Sequence edits in a minibinder against a Saprospirales ubiquitin-like domain-containing protein

The target sequence, possibly a single domain of this protein, was: MSTNSEVINITVRIMPSGDELEVELPIYSTGREIKEELLTAEVAPRTDPEGQPYVYDLIFKRKNMPIGDNKTLFDLEIENGDTLYLAPRLVPGTF

The starting binder, a minibinder of 65 residues, was: MIRLKIVREGDNVTLYLTAESERGRVFREVARIPLSLSVPEFRRRLAREIRRLFRRARRWLRRVN

The site comprised an exposed target strand, from Gly18 to Pro26, and a helix and loop spanning Glu37 to Val43. Acidic side chains surrounded the nonpolar Leu21, Val23, Leu38 and Ala41. The binder's first strand paired with the target strand, while its helix faced target Glu37 to Val43. All structures and outcomes described here were computed, and no affinity was measured. Each mutant was compared with the best design up to that point, called the parent sequence.

(1) The edit p.Leu4Ser altered a binder strand residue that lay against target Leu21 and formed backbone hydrogen bonds with target Glu20 and Glu22. Predicted affinity fell sharply, and the parent sequence was retained. The mutant could not be placed reliably on the target, perhaps because a polar hydroxyl suited the nonpolar surroundings poorly.

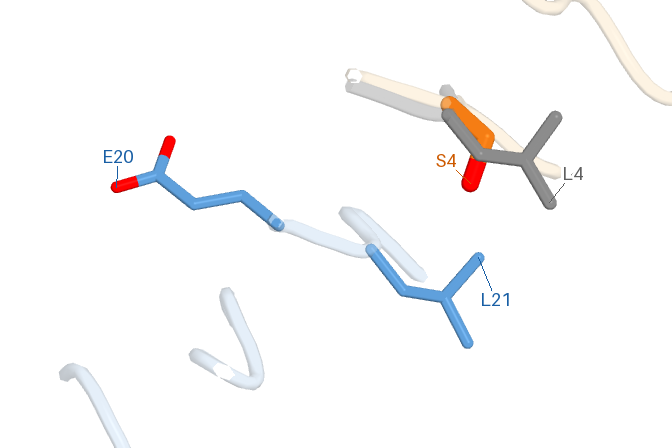
The p.Leu4Ser edit beside target Glu20 and Leu21, with the old side chain gray, the new one orange and target residues blue. Throughout, dashed lines are the polar contacts of just the one model drawn; the text goes by what most predictions agree on, which may be fewer bonds.

(2) In p.Arg51Tyr, the binder helix exchanged an arginine that hydrogen-bonded to the backbone of target Thr40 and touched target Ala41 and Glu42. Predicted binding was weaker, so the edit was dropped. Tyrosine reached only Glu42, and binder Arg55 lost its salt bridge to that residue. A rigid, neutral ring probably fitted this acidic helix end less well than a flexible cation.

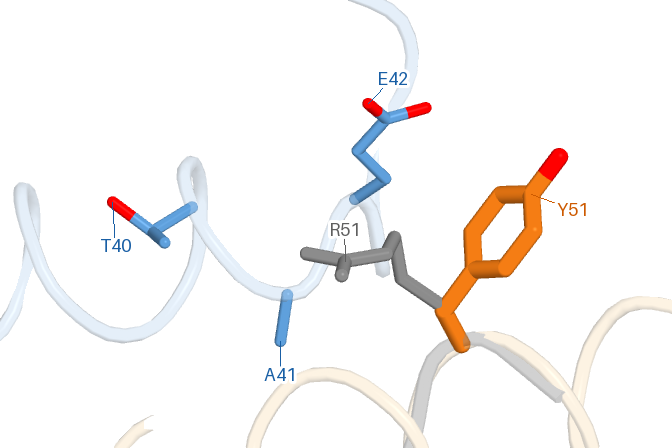
The p.Arg51Tyr edit with target Thr40, Ala41 and Glu42.

(3) The mutant p.Leu4Ala/p.Ala47Trp changed the strand leucine beside target Leu21 and a helix alanine that only grazed target Thr40 and Ala41. Predicted affinity increased, and this became the parent sequence. Binder Ala4 kept the backbone pairing but left Leu21, while Trp47 covered target Leu21, Val23, Glu37, Leu38 and Ala41. Binder Arg8 gained a salt bridge to target Glu24, although Ile50, Arg51 and Phe54 of the binder each gave up some contact. The indole plausibly filled the hydrophobic groove between strand and helix, with alanine making room, but neither edit was tested alone.

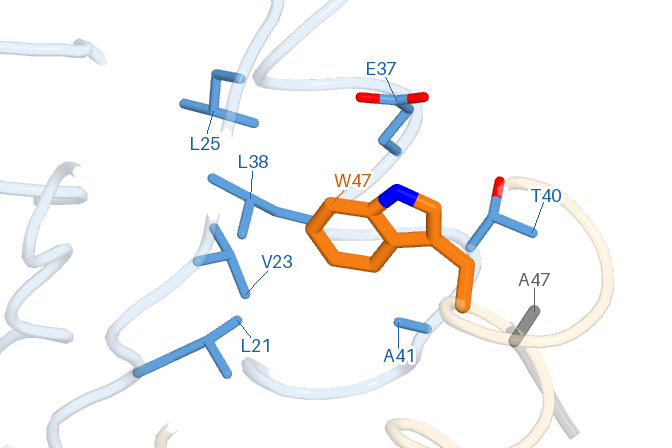
The p.Ala47Trp edit among target Leu21, Val23, Glu37, Leu38 and Ala41.

(4) In p.Lys5Gly/p.Trp47Tyr, the residues replaced were a strand lysine resting on target Glu22 and the tryptophan in the groove. Predicted affinity decreased, and neither edit was kept. Gly5 scarcely reached the target. Tyr47 hydrogen-bonded to target Glu37 and touched Thr40 and Ala41, but no longer met Leu21, Val23 or Leu38; the binder's Arg8 salt bridge also disappeared. Shallower filling of the groove or a more flexible strand could have been responsible.

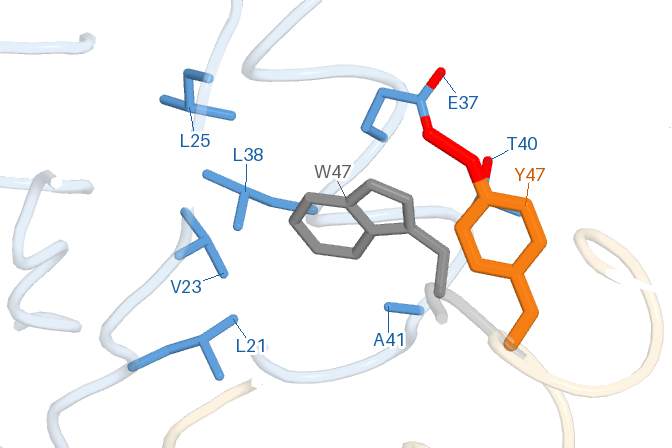
The p.Trp47Tyr edit with target Leu21, Val23, Glu37, Leu38, Thr40 and Ala41.

(5) The edits p.Val13Gly/p.Val39Glu/p.Arg62Glu involved one residue in the binder's second strand and two in its helix, none in sustained contact with the target. Predicted binding was much stronger, and all were carried forward. Glu39 merely brushed target Asn4, and the other two still made no lasting contact. Binder Trp47 gained a hydrogen bond to target Glu37, while binder Ile6 lost a contact with target Glu24. These small changes did not explain so large an effect.

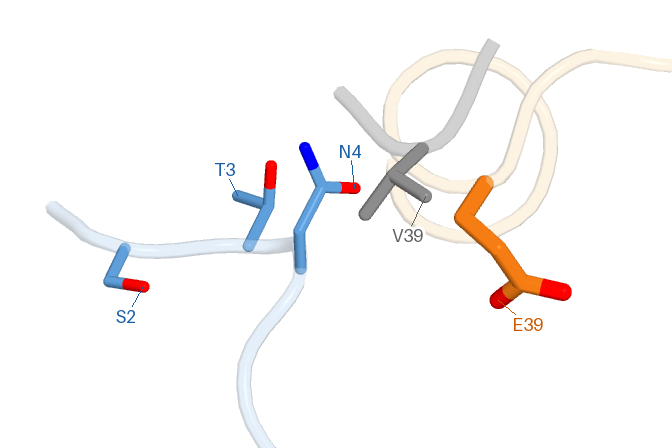
The p.Val39Glu edit with target Ser2, Thr3 and Asn4.

(6) The edit p.Ile6His replaced a binder strand residue that paired with the backbone of target Glu22 and leaned on target Val23. Predicted affinity rose, making this mutant the parent sequence. Histidine preserved the pairing but not the Val23 contact, and binder Arg8 now lay against target Glu24. A polar ring may have suited this acidic stretch, although the contacts gave no clear cause.

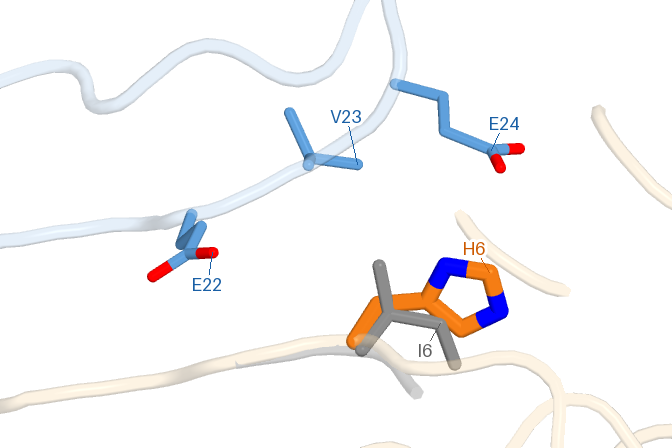
The p.Ile6His edit opposite target Glu22, Val23 and Glu24.

(7) The mutant p.Ala4Asn/p.Arg43Gln/p.Arg58Tyr altered the paired strand alanine and two helix arginines. Arg43 had formed a salt bridge with target Glu37, touched Pro26 and hydrogen-bonded to the Glu24 backbone; Arg58 had bonded to the backbone of target Glu42. Predicted affinity decreased greatly, and the mutant was discarded. No dependable binding arrangement emerged. A polar residue at position 4 recalled the serine edit, but removing positive charge from an acidic interface was also a plausible cause.

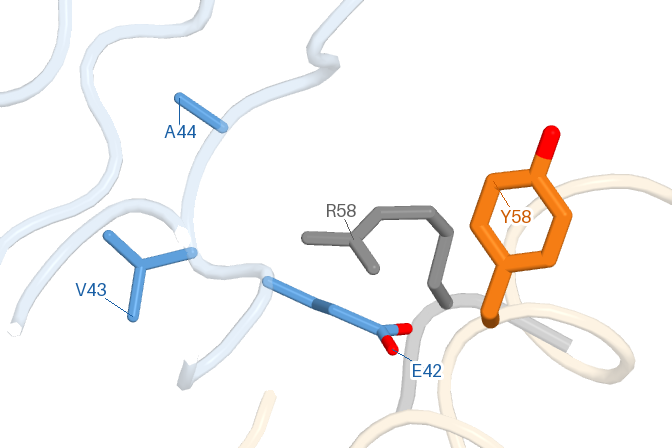
The p.Arg58Tyr edit near target Glu42, Val43 and Ala44, with the mutant superimposed on the parent's pose.

(8) With p.Arg8Met/p.Arg55Phe, nonpolar residues replaced a strand arginine salt-bridged to target Glu24 and a helix arginine salt-bridged to target Glu42. Predicted affinity was essentially unchanged, and the parent sequence stood. Neither new side chain held a contact, but binder His6 and Glu39 gained hydrogen bonds to target Glu24 and Ser5, respectively. The salt bridges therefore appeared dispensable, or their loss was offset.

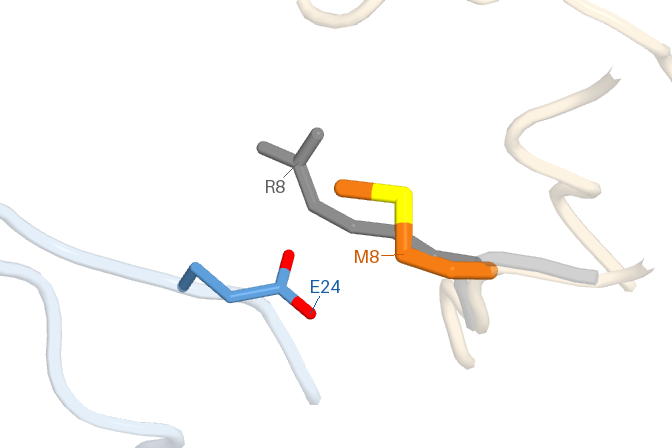
The p.Arg8Met edit near target Glu24.

(9) In p.Ala4Val/p.Glu39Arg, the original alanine contributed only backbone pairing, and the helix glutamate had no persistent target partner. Predicted binding was about as strong as before, and the edits were not adopted. Val4 touched target Leu21, Arg39 hydrogen-bonded to target Ser5, and binder Trp47 reached target Leu25, while binder Arg43 lost its bond to the target Glu24 backbone. Position 4 seemed to accept a somewhat larger nonpolar residue, and position 39 either charge.

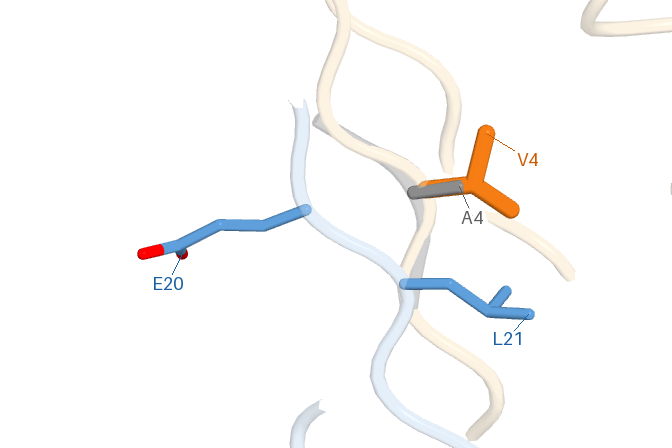
The p.Ala4Val edit beside target Glu20 and Leu21.

(10) The edits p.Arg3Leu/p.Arg8Asp substituted binder strand arginines that formed salt bridges with target Glu20 and Glu24, respectively. Predicted affinity fell, leaving the parent sequence in place. Leu3 rested on Glu20 without complementing its charge, and Asp8 put a negative charge close to Glu24. Since methionine had been tolerated at position 8, repulsion there or the loss of Arg3 was a likelier cause than the missing Arg8 bridge.

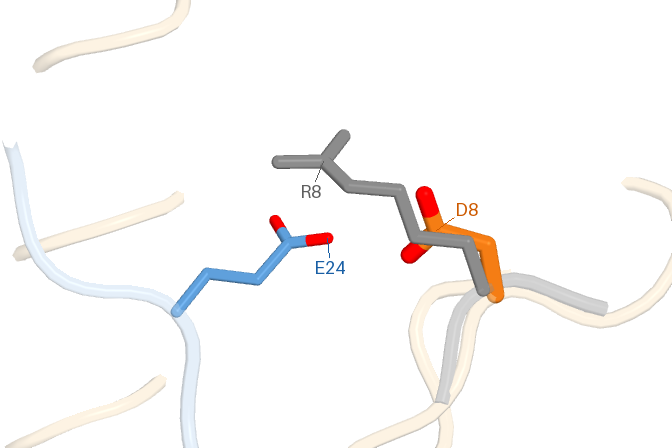
The p.Arg8Asp edit near target Glu24.

(11) The mutant p.Ile2Tyr/p.Arg58Gln changed a strand isoleucine, which touched target Asp19 and hydrogen-bonded through its backbone to Asp19 and Glu20, and the arginine bonded to the target Glu42 backbone. Predicted binding was far weaker, and both edits were rejected. Tyr2 retained the isoleucine's contacts, whereas Gln58 had no steady partner. This suggested that the long cation mattered near the end of the target helix, though a cost from tyrosine's bulk was not excluded.

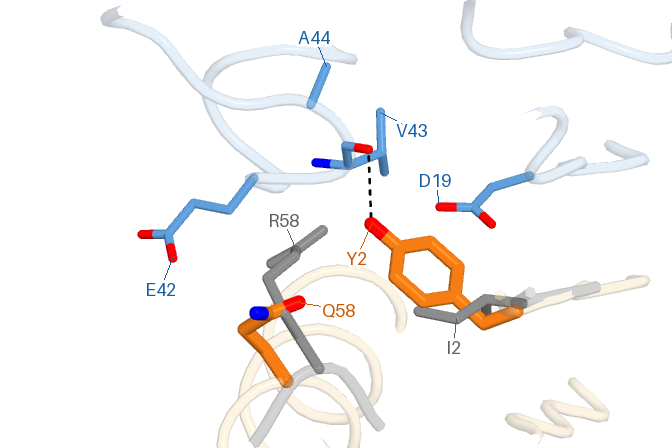
The p.Ile2Tyr/p.Arg58Gln edits with target Asp19, Glu42, Val43 and Ala44.

(12) In p.Ala4Leu/p.Trp47Arg, leucine returned to the paired strand position, and arginine replaced the tryptophan that occupied the groove and hydrogen-bonded to target Glu37. Predicted affinity decreased, so the parent sequence was kept. Leu4 regained target Leu21, but binder Ile50 lost it. Arg47 formed a salt bridge with Glu37 and touched target Thr40 and Ala41, missing Leu21, Val23 and Leu38. An ion pair at the rim apparently could not replace hydrophobic burial.

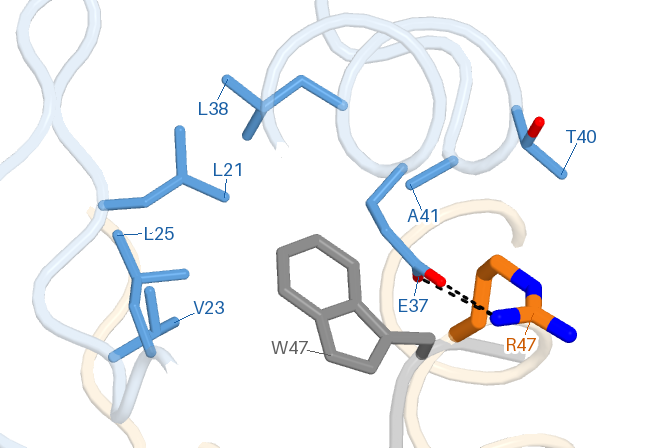
The p.Trp47Arg edit with target Leu21, Val23, Glu37, Leu38, Thr40 and Ala41.

(13) The edits p.Ile2Phe/p.Arg3His/p.Phe54Trp affected the binder isoleucine beside target Asp19, the arginine bridged to target Glu20, and a helix phenylalanine lying on target Val43. Predicted binding was weaker, and none was retained. Phe2 kept the existing contacts, His3 touched Glu20 without a salt bridge, and Trp54 extended to target Asp19 and Leu21. The lost charge pair, shared with the leucine edit at position 3, or crowding by larger rings may have outweighed the added contact.

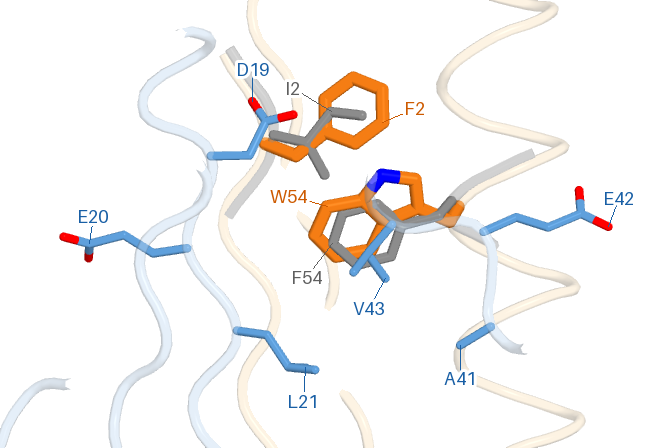
The p.Ile2Phe/p.Phe54Trp edits with target Asp19, Glu20, Leu21 and Val43.

(14) The edit p.Lys5Gly, now made alone, removed the binder side chain that lay along target Glu22. Predicted affinity fell steeply, and lysine was kept. Glycine hardly touched Glu22. Because glycine favors strands poorly, it probably loosened the pairing segment as well as removing a complementary charge. It could thus have contributed to the decline in mutant 4.

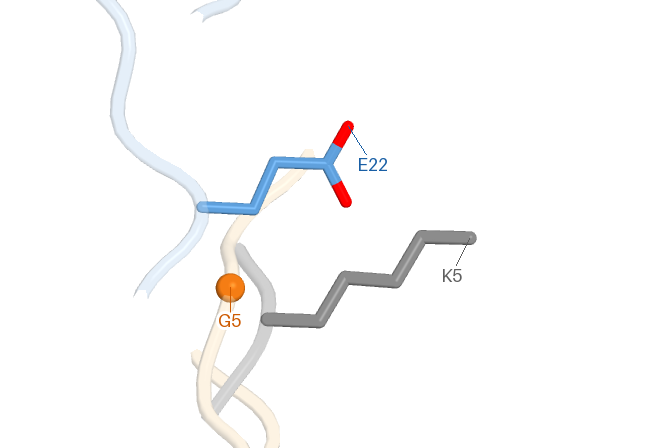
The p.Lys5Gly edit opposite target Glu22.

(15) The mutant p.Ala4Leu/p.Glu39Asn/p.Trp47Arg again replaced the paired alanine and the groove tryptophan, along with a helix glutamate lacking regular target contact. Predicted affinity decreased markedly, and the mutant was set aside. The binder shifted on the target: Leu4 lost its backbone pairing and only grazed target Val23, while Asn39 and Arg47 held no contacts. Asn39 alone distinguished this sequence from mutant 12, so it may have unsettled an interface already lacking tryptophan, by a route the contacts did not reveal.

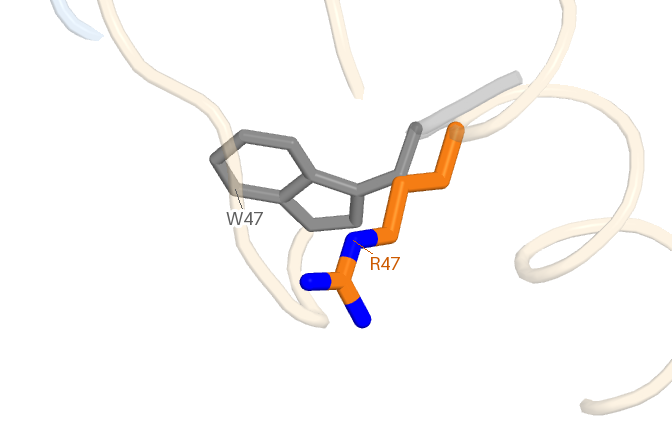
The p.Trp47Arg edit, with the parent binder superimposed on the mutant's pose and no target residue near enough to be drawn.

(16) In p.Met1Pro/p.His6Val, the binder's terminal methionine had rested on target Gly18, and its strand histidine had paired with the target Glu22 backbone. Predicted affinity stayed about level, and the parent sequence remained. Pro1 lightly touched target Ser17, Gly18 and Asp19; Val6 kept the pairing and contacted target Val23. Histidine thus seemed replaceable, at least alongside the proline edit.

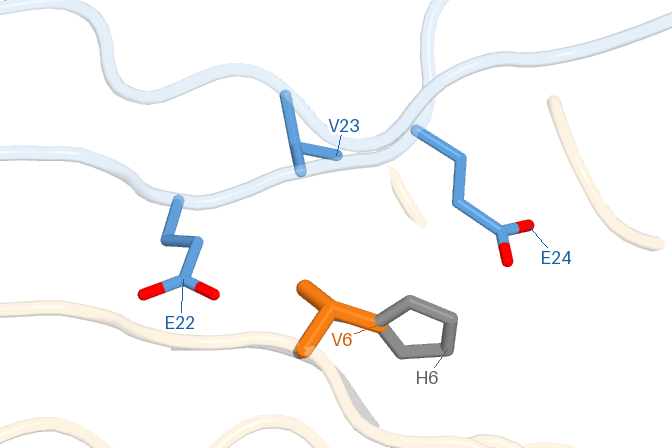
The p.His6Val edit opposite target Glu22, Val23 and Glu24.

The best design overall was mutant 6, which carried p.Leu4Ala/p.Ile6His/p.Val13Gly/p.Val39Glu/p.Ala47Trp/p.Arg62Glu. Its interface was modelled with confidence, and its predicted binding was much stronger than that of the starting binder. Its sequence was: MIRAKHVREGDNGTLYLTAESERGRVFREVARIPLSLSEPEFRRRLWREIRRLFRRARRWLERVN

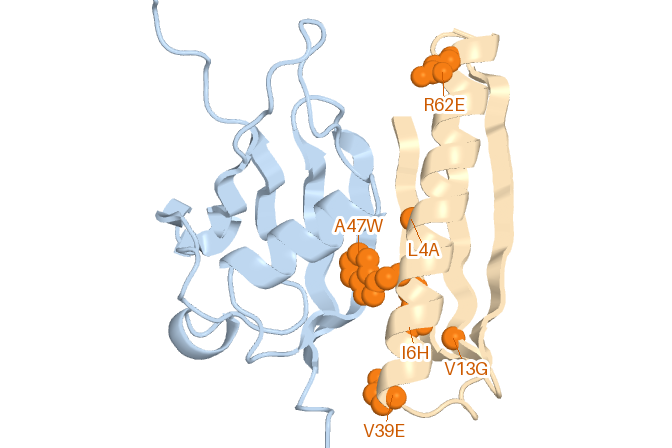
The final complex, with the target pale blue, the binder pale orange and side chains differing from the start as orange spheres.

The predictions favored a binder that paired its strand, through positions 2, 4 and 6, with target Asp19 to Glu22, and placed tryptophan at position 47 in the groove lined by target Leu21, Val23 and Leu38. Binder Ile50 and Phe54 extended this nonpolar cover, and alanine or valine at position 4 suited the tryptophan. Around that core, long cations were preferred: binder Arg3 and Lys5 facing target Glu20 and Glu22, Arg43 at Glu37, and Arg51 and Arg58 at Glu42. Of these, only Lys5 and Arg51 were tested singly. Binder positions 1, 6, 8 and 55 allowed some variation, and the edits at 13, 39 and 62 helped as a group for unexplained reasons.

The predictions argued against glycine at binder position 5, polar residues at 4 and tyrosine at 51. On evidence from combined edits, they also disfavored tyrosine or arginine at 47, larger rings at 2 and 54, and an acidic side chain facing target Glu24.